The target is a PaaI family thioesterase from Alphaproteobacteria.

Target sequence: MADASQAVAPEAHEVNPRAHARSAVADTLGLTFTHLSRDRVSAELPARAELANRKNILSGGVLMALADILGGTAASANLPPGAGTTTIESKTNFFAPVELGDTVFAECTPLHRGRTTMVWQTRITRRDGKLVAMVTQTQLVMAVQTQPS

Starting minibinder sequence: MTPEEEARELIELMRRAMKEEEFYLLFLAAEVTQIKIDKGEFDDLPEELKEEIEELLEKVEEIEEELAQ

Predicted starting complex, target first:
């Protein structure tokens, strides 16, 4: 049954004035970008309790979302003017857990930057340097739209 | 990469994103720039780069205010 305290959710721009220019998911996860260039996008993410799975370990889904945000950002930084992008494939390998209270560090670098597709690889490590996950993503480069209307 | 090289990359990204109206990238680049300033990573930059960064961040603020209306 609906919780009486659940008001109708406001539009994203009403809660986050930068919603038109920022990812609400990135804000919700609490990640901080630490490097931004066409060749490398880096971020860090504290392993907060709200992001834990039932074993009190940082959720694997959160790691996937972190990598998706970085790959999307990296692809966006490499688009032709007016072009769009969408992720069409993403694969994650998980190698080690992240305990709550740790921090993960993600670094996204290009494997392929073509006219119609890009492939990005994100390495995710924890504070002690251990590789936690590796993500490879393919983005489609969508043609420039010049139509009026 | 040196702080100077990193600053020049961020400046270039902000200028391109501003010209192309790529606002997601613009605001993100500005945020990363401000974080590095706050951490002191840009304290030793040549003065002309510091001035250029300050000018760009002011322009980004103006754009953000316009978009919020």
């Amino acid at each position: 049954m609906a919780d009486a305290s659940q008001a109708v959710a406001p539009e994203a721009h009403e809660v986050n004035p930068r919603a038109h220019a920022r990812s609400a998911v990135a804000d919700t996860l609490g990640l901080t970008f630490t490097h931004l260039s066409r060749d490398r996008v880096s971020a860090e993410l504290p392993a907060r309790a709200e992001l834990a799975n039932r074993k009190n370990i940082l959720s694997g889904g959160v790691l996937m979302a972190l990598a998706d945000i970085l790959g999307g950002t990296a692809a966006s930084a490499n688009l032709p003017p007016g072009a769009g992008t969408t992720t069409i494939e993403s694969k994650t390998n998980f190698f080690a857990p992240v305990e709550l209270g740790d921090t993960v560090f993600a670094e996204c670098t290009p494997l392929h930057r073509g006219r119609t597709t890009m492939v990005w690889q994100t390495r995710i490590t924890r504070r002690d340097g251990k590789l936690v996950a590796m993500v490879t993503q393919t983005q489609l480069v969508m043609a420039v739209q010049t139509q009026p209307s | 990469m040196t702080p100077e090289e990193e600053a020049r990359e961020l400046i270039e990204l902000m200028r391109r994103a501003m010209k192309e109206e790529e606002f997601y990238l613009l605001f993100l680049a500005a945020e990363v720039t401000q974080i590095k300033i706050d951490k002191g990573e840009f304290d030793d930059l040549p003065e002309e780069l510091k001035e250029e960064i300050e000018e760009l961040l002011e322009k980004v603020e103006e754009i953000e205010e316009e978009l919020a209306q």

All structures here are computed, and every verdict on binding is a prediction drawn from them rather than a measurement.

The first candidate carries L25I, in the binder's second helix, where the leucine rests against the target's helical residues S76 and A77. The way I see it, L25I is a predicted gain for binding, and it becomes the running best. Isoleucine touches the same residues, so the contacts alone do not explain the gain; its branch near the backbone may fit these small side chains more snugly.

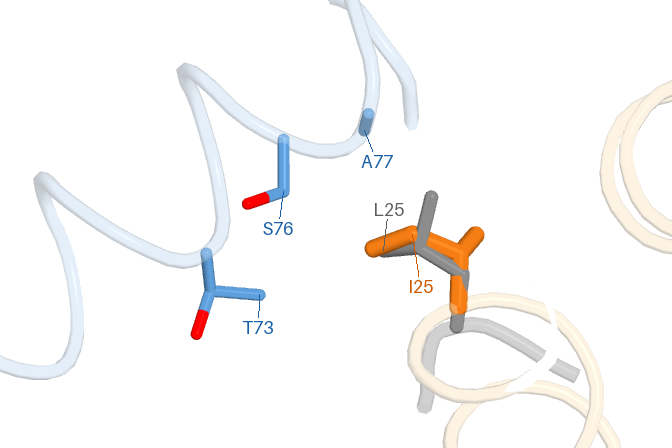
L25I beside the target's T73, S76 and A77, with the old side chain gray, the new one orange and the target's residues blue. Each close-up shows one of several predicted models, with close polar atoms joined by dashes; the text follows the consensus of the predictions, so the two can differ.

L67I alters a third-helix leucine that has no stable partner in the running best. No effect on affinity is expected, and the mutation is set aside. Isoleucine reaches the target's H20, while the binder's R16 and Y24 each give up a contact, perhaps an even trade.

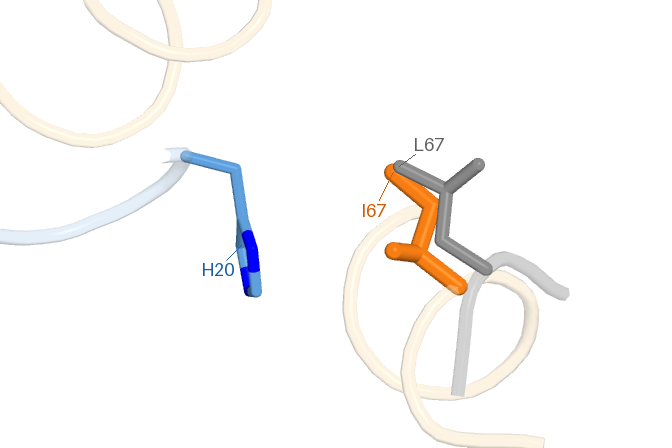
L67I near the target's H20.

The next candidate combines Y24W, A29F, V32D and K36N in the second helix. Y24 lies against the target's A21, R22 and T73 and hydrogen-bonds to T73. A29 grazes the target's L36, V32 grazes F33 and L36, and K36 bonds to the backbone of T34. As for this set, the binder is predicted to end up binding far worse. It cannot be placed reliably on the target. Added bulk and a charge beside hydrophobic residues are both plausible causes.

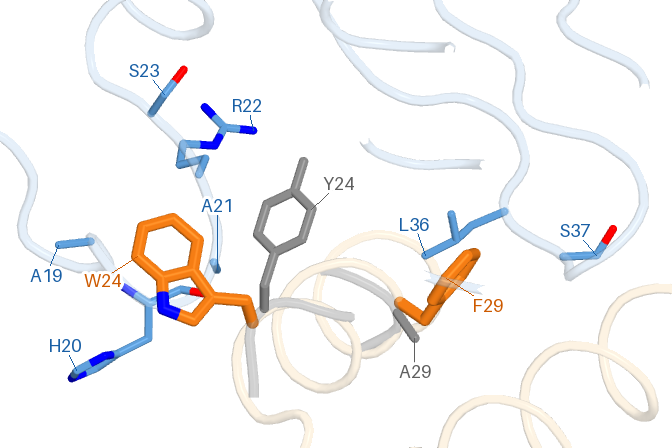
Y24W and A29F laid onto the earlier pose, near the target's A21, R22 and L36.

E20P, E22R, F27L and E64N come together. The binder's E20 and E22 lie by the target's P81 loop, F27 covers A21, and E64 forms a salt bridge with R18. I read the combination as a large predicted loss, and no dependable binding arrangement emerges. Proline may distort the end of the first helix, and asparagine cannot keep the salt bridge, but neither is tested alone.

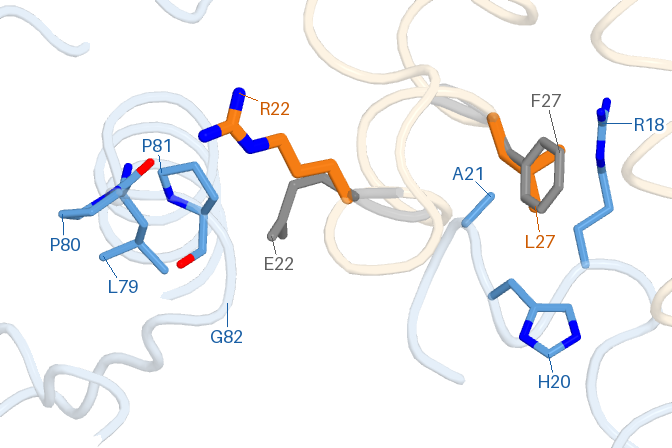
E22R and F27L laid onto the earlier pose, near the target's A21, P81 and G82.

L67D puts a charge in place of the binder's unengaged L67. The expected effect on affinity is negligible, so the running best stands. Aspartate only brushes the target's P17 and H20. With both isoleucine and aspartate tolerated, this position seems peripheral.

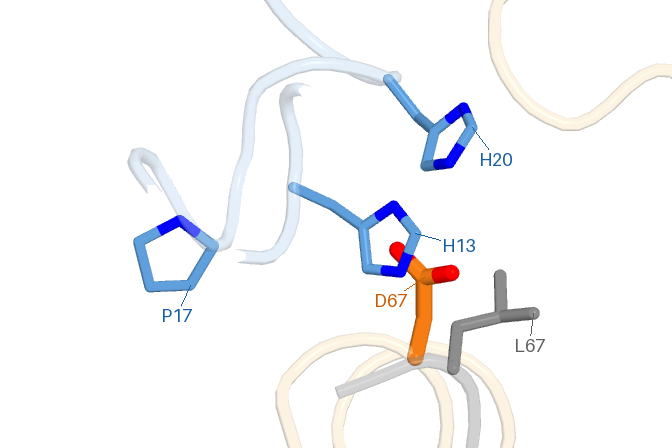
L67D near the target's H13, P17 and H20.

Another candidate brings E9D, E20Y and I35Y. In the first helix, E9 touches the target's S37 and E20 touches P81; in the second, I35 just reaches T32. With these, the binder is predicted to bind better, and all are carried forward. Y35 lies across the target's strand at T32 and T34, Y20 meets P81, and V32 settles against H35 and L36, though D9 has little hold on S37. The broad tyrosine rings probably cover more surface, but the credit cannot be divided here.

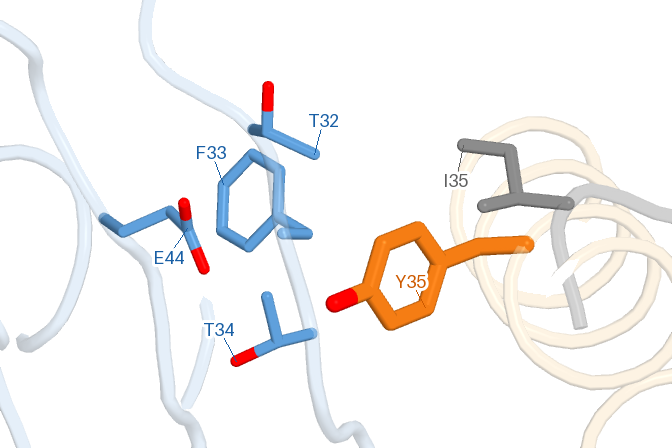
I35Y beside the target's T32, F33, T34 and E44.

E12N, K36E, E64Y and A68F follow. The binder's E12 has no regular partner, K36 bonds to the target's T34 backbone, E64 pairs with R18, and A68 skims P17. To my eye, this is a predicted loss for binding. The binder shifts, both the hydrogen bond and the salt bridge disappear, and neither new ring finds a firm seat. Those unreplaced polar contacts may account for the decline.

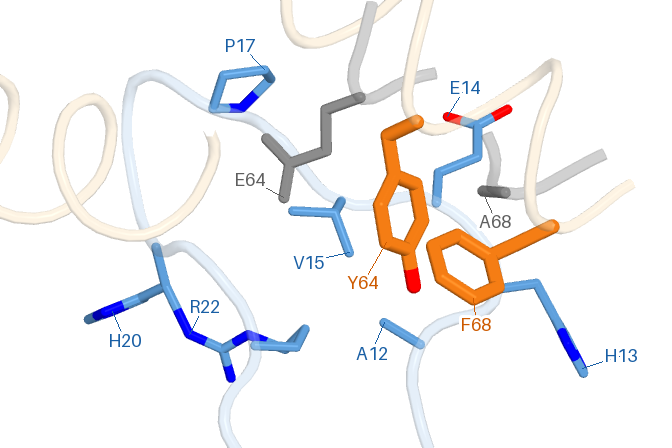
E64Y and A68F near the target's P17, H20 and R22.

Y24M, E31H and Y35S all fall in the second helix. Y24 contacts the target's R22 and T73, E31 forms a salt bridge with R22, and Y35 covers T32 and T34. The predicted effect on affinity is strongly detrimental, and the binder's placement becomes uncertain. Removing aromatic surface from both ends of the helix, along with a charge pair, probably leaves too little to anchor it.

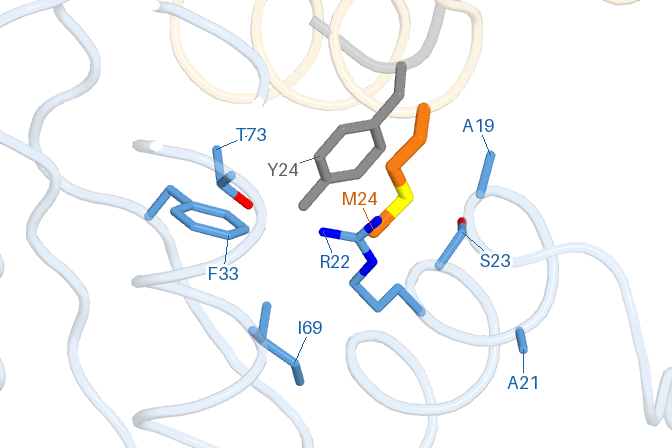
Y24M near the target's A21, R22, F33 and T73.

In Y20N, D44N and E64A, the outgoing residues are the tyrosine on the target's P81, a loop aspartate with no lasting contact, and the glutamate paired with the target's R18. This binder ends up binding far worse in the prediction. N20 still touches P81, N44 stays unengaged, and A64 meets P17. The smaller side chain at 20 and the missing salt bridge are the likely costs.

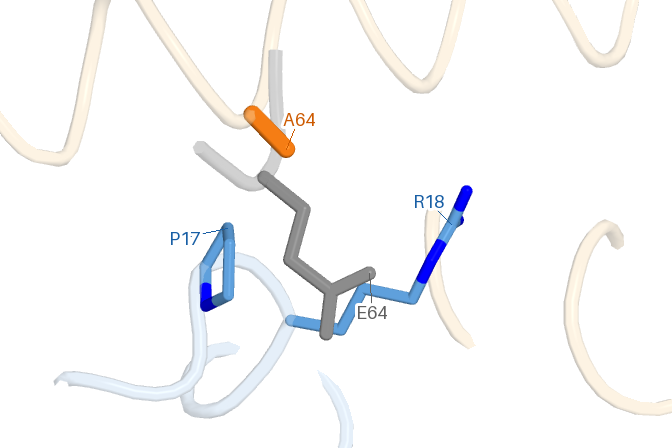
E64A beside the target's P17 and R18.

The next mutations are D9E, E12S, F23Y and E31Q. The binder's D9 glances off the target's S37, E12 is free, F23 just meets A21, and E31 pairs with R22. As I see it, they amount to a predicted gain, and this candidate becomes the running best. The restored E9 forms a salt bridge with the target's R38 and bonds to its backbone, while S12 hydrogen-bonds to R38 and L13 leans on it. Y23 lies against H20 and A21. These additions apparently outweigh the salt bridge that Q31 gives up.

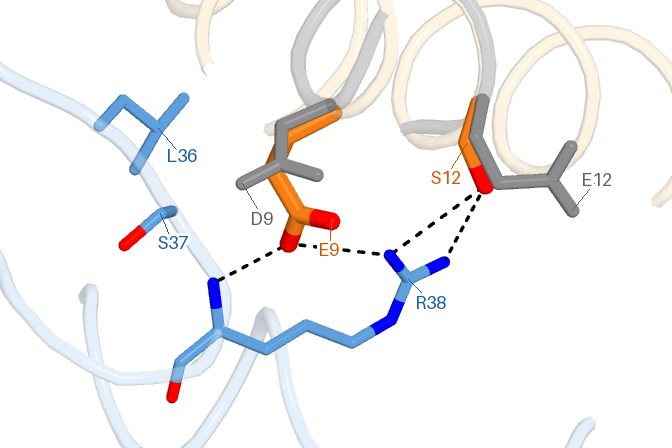
D9E and E12S beside the target's L36, S37 and R38.

L13G, Y20F and A68Q replace a leucine nestled against the target's L36, S37 and R38, the tyrosine on P81, and an alanine at the fringe of R18. The expected effect on affinity is severely detrimental, with no trustworthy placement of the binder. Glycine is the chief suspect, since it removes a hydrophobic side chain and tends to loosen helices, though it is not tested separately.

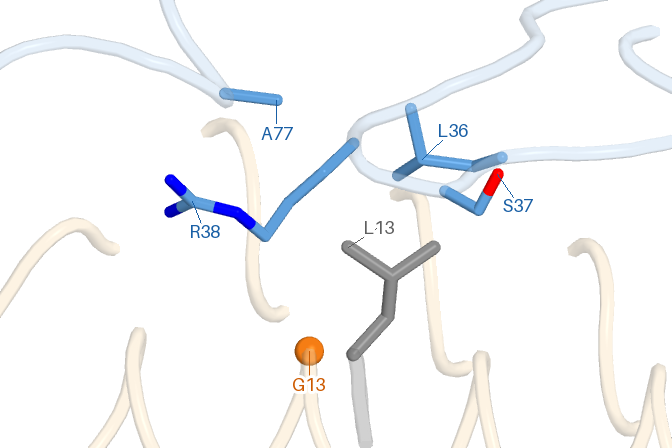
L13G beside the target's L36, S37, R38 and A77.

V32I adds a single carbon to the binder's valine on the target's F33, H35 and L36. As for this mutation, the binder is predicted to bind far worse. Isoleucine keeps the same neighbors, yet E9 loses its salt bridge and S12 its hydrogen bond to the target's R38. The site may be so tight that extra bulk nudges the first helix out of position.

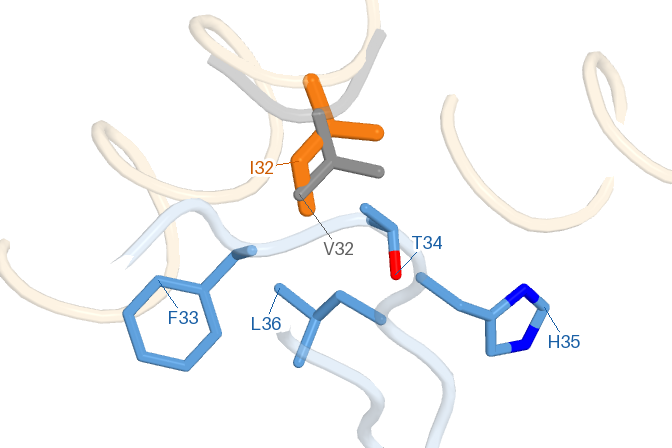
V32I beside the target's F33, T34, H35 and L36.

Y24F removes the hydroxyl from a binder residue that contacts the target's A21, R22 and T73, hydrogen-bonds to T73, and makes a backbone bond with H20. I take this as a large predicted loss. Phenylalanine keeps only its nonpolar contact with T73. The binder's Y23 leaves A21, and the E9 salt bridge and S12 bond to R38 vanish too. The hydroxyl probably fixes the ring in a position on which the wider interface depends.

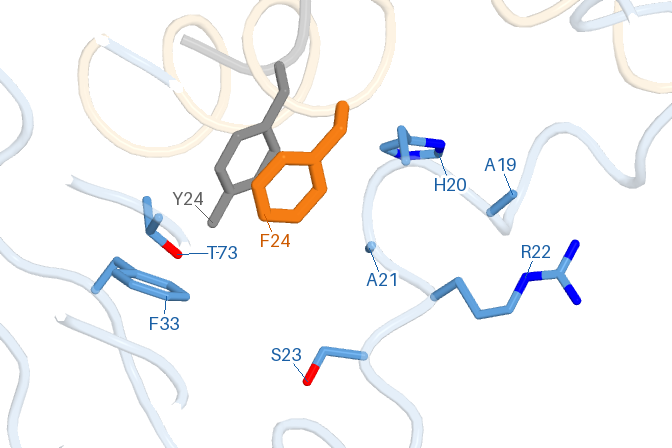
Y24F near the target's H20, A21, R22 and T73.

M1N, E9D, I25Y and A68W are tried together. The binder's M1 and A68 make only glancing contacts, whereas E9 grips the target's R38 and I25 sits on S76 and A77. The computed effect on affinity is heavily detrimental, and no convincing complex forms. Tyrosine may be too large for position 25. Aspartate at 9 appeared in an earlier running best, but it may be too short to preserve the newer links to R38.

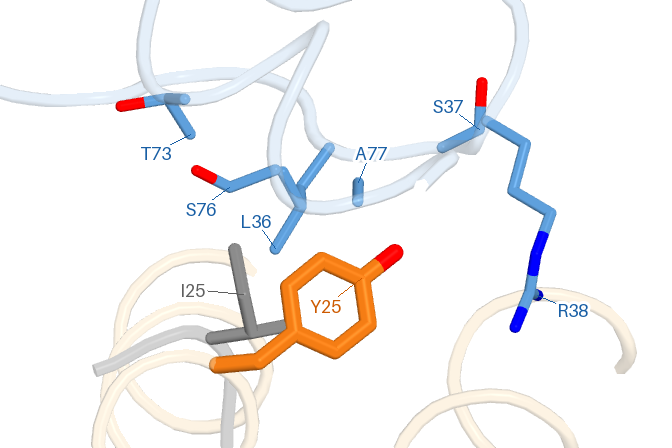
I25Y near the target's T73, S76 and A77.

E9W, Y24D, Q31I and V32Y replace the glutamate paired with the target's R38, the tyrosine bonded to T73, an unengaged glutamine, and the valine on F33, H35 and L36. Here the binder is expected to end up binding far worse. It shifts and finds new contacts: W9 spreads over the target's L36 to R38 and A77, I31 meets R18, and Y32 bonds to H35. These seemingly cannot replace the lost salt bridge to R38 and hydrogen bond to T73.

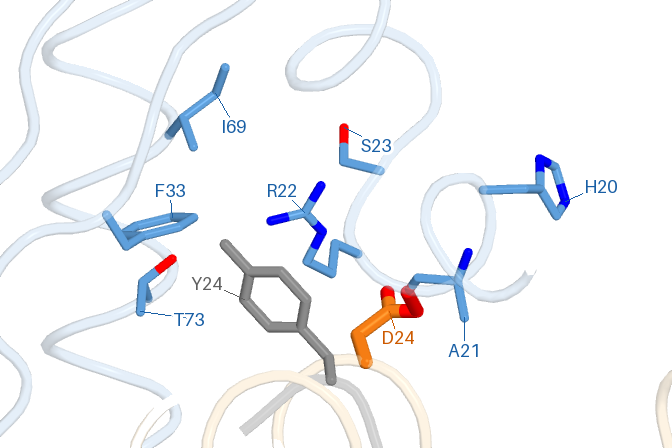
Y24D near the target's A21, R22 and T73.

S12P, R16F and Y24W each alter a hydrogen-bonding residue. The binder's S12 bonds to the target's R38, Y24 to T73, and R16 to the L79 backbone, despite lying near the like charge of R38. In my reading, this is a large predicted loss, leaving the binder without a well-defined position. Proline probably disrupts the first helix, and tryptophan lacks the tyrosine hydroxyl. Any benefit from easing the charge repulsion is hidden.

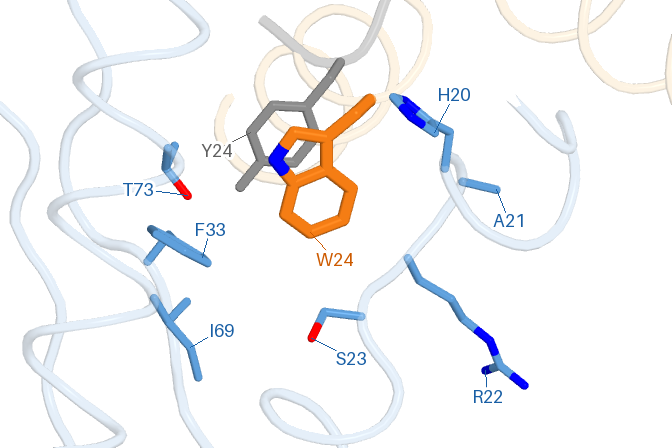
Y24W near the target's A21, R22, F33 and T73.

L28E introduces a charge in the middle of the second helix, where leucine lies against the target's F33 and L36. The modelled effect on affinity is sharply detrimental. Glutamate gains a salt bridge with the target's R22 and still touches F33, but leaves L36, while the binder's Y23 and Y24 both come away from A21. A new ion pair appears to be poor compensation for placing a carboxylate on a hydrophobic patch.

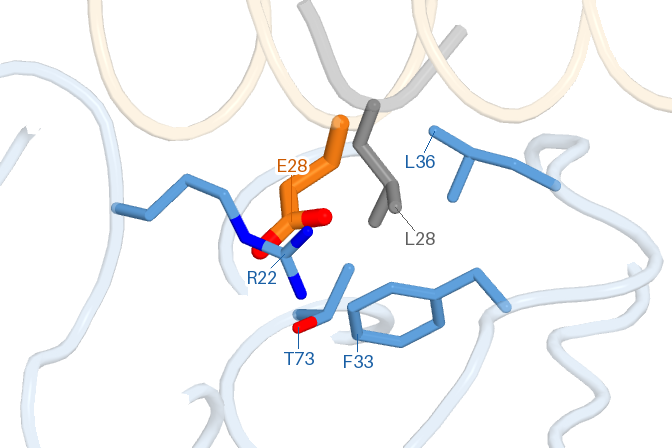
L28E among the target's R22, F33, L36 and T73.

Y20E returns the binder's tyrosine on the target's P81 to the original glutamate. With this reversal, the binder is predicted to bind worse. Glutamate still touches P81, but E9 and S12 lose their polar links to the target's R38. An aromatic face suits a proline ring and may steady the whole first helix, which suggests that E20Y contributed to the earlier gain.

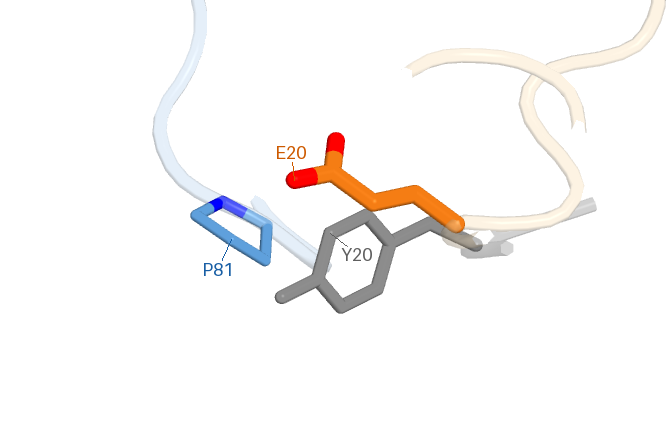
Y20E beside the target's P81.

The best design overall is the candidate that introduced D9E, E12S, F23Y and E31Q. It differs from the start by E12S, E20Y, F23Y, L25I, E31Q and I35Y, and is predicted to bind far better, with a confidently modelled interface.

Final sequence: MTPEEEARELISLMRRAMKYEEYYILFLAAQVTQYKIDKGEFDDLPEELKEEIEELLEKVEEIEEELAQ

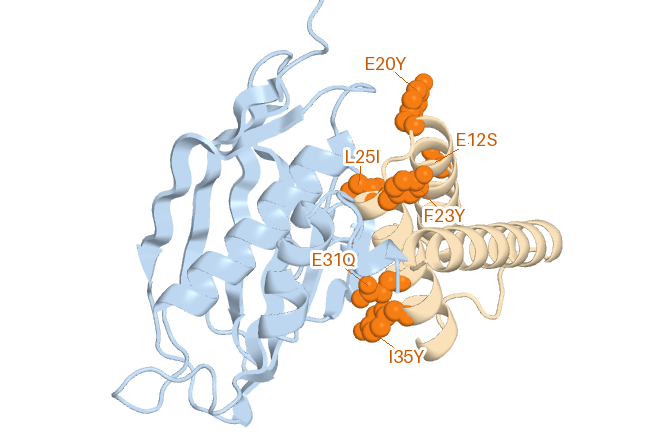
The whole final complex, with the target pale blue, the binder pale orange and the side chains that differ from the start as orange spheres.

The predictions favor a binder whose second helix presents a closely fitted, mostly nonpolar face. Position 24 needs tyrosine, with its hydroxyl directed at the target's T73. Isoleucine is preferred at 25 against S76 and A77, leucine at 28 against F33 and L36, and valine at 32 against the same strand. Tyrosines at 23 and 35 extend this face, although their support comes only from combined mutations.

On the first helix, the predictions favor tyrosine at 20 against the target's P81 and, less directly, E9, S12 and L13 gathered around R38. The links to R38 fade in several weaker candidates, even when the mutation lies elsewhere. Position 67 seems tolerant, and the best design does without a salt bridge at 31. The changes to avoid are removing the hydroxyl at 24, placing an acid at 28 or 20, enlarging 32 even slightly, and probably putting glycine or proline into the first helix.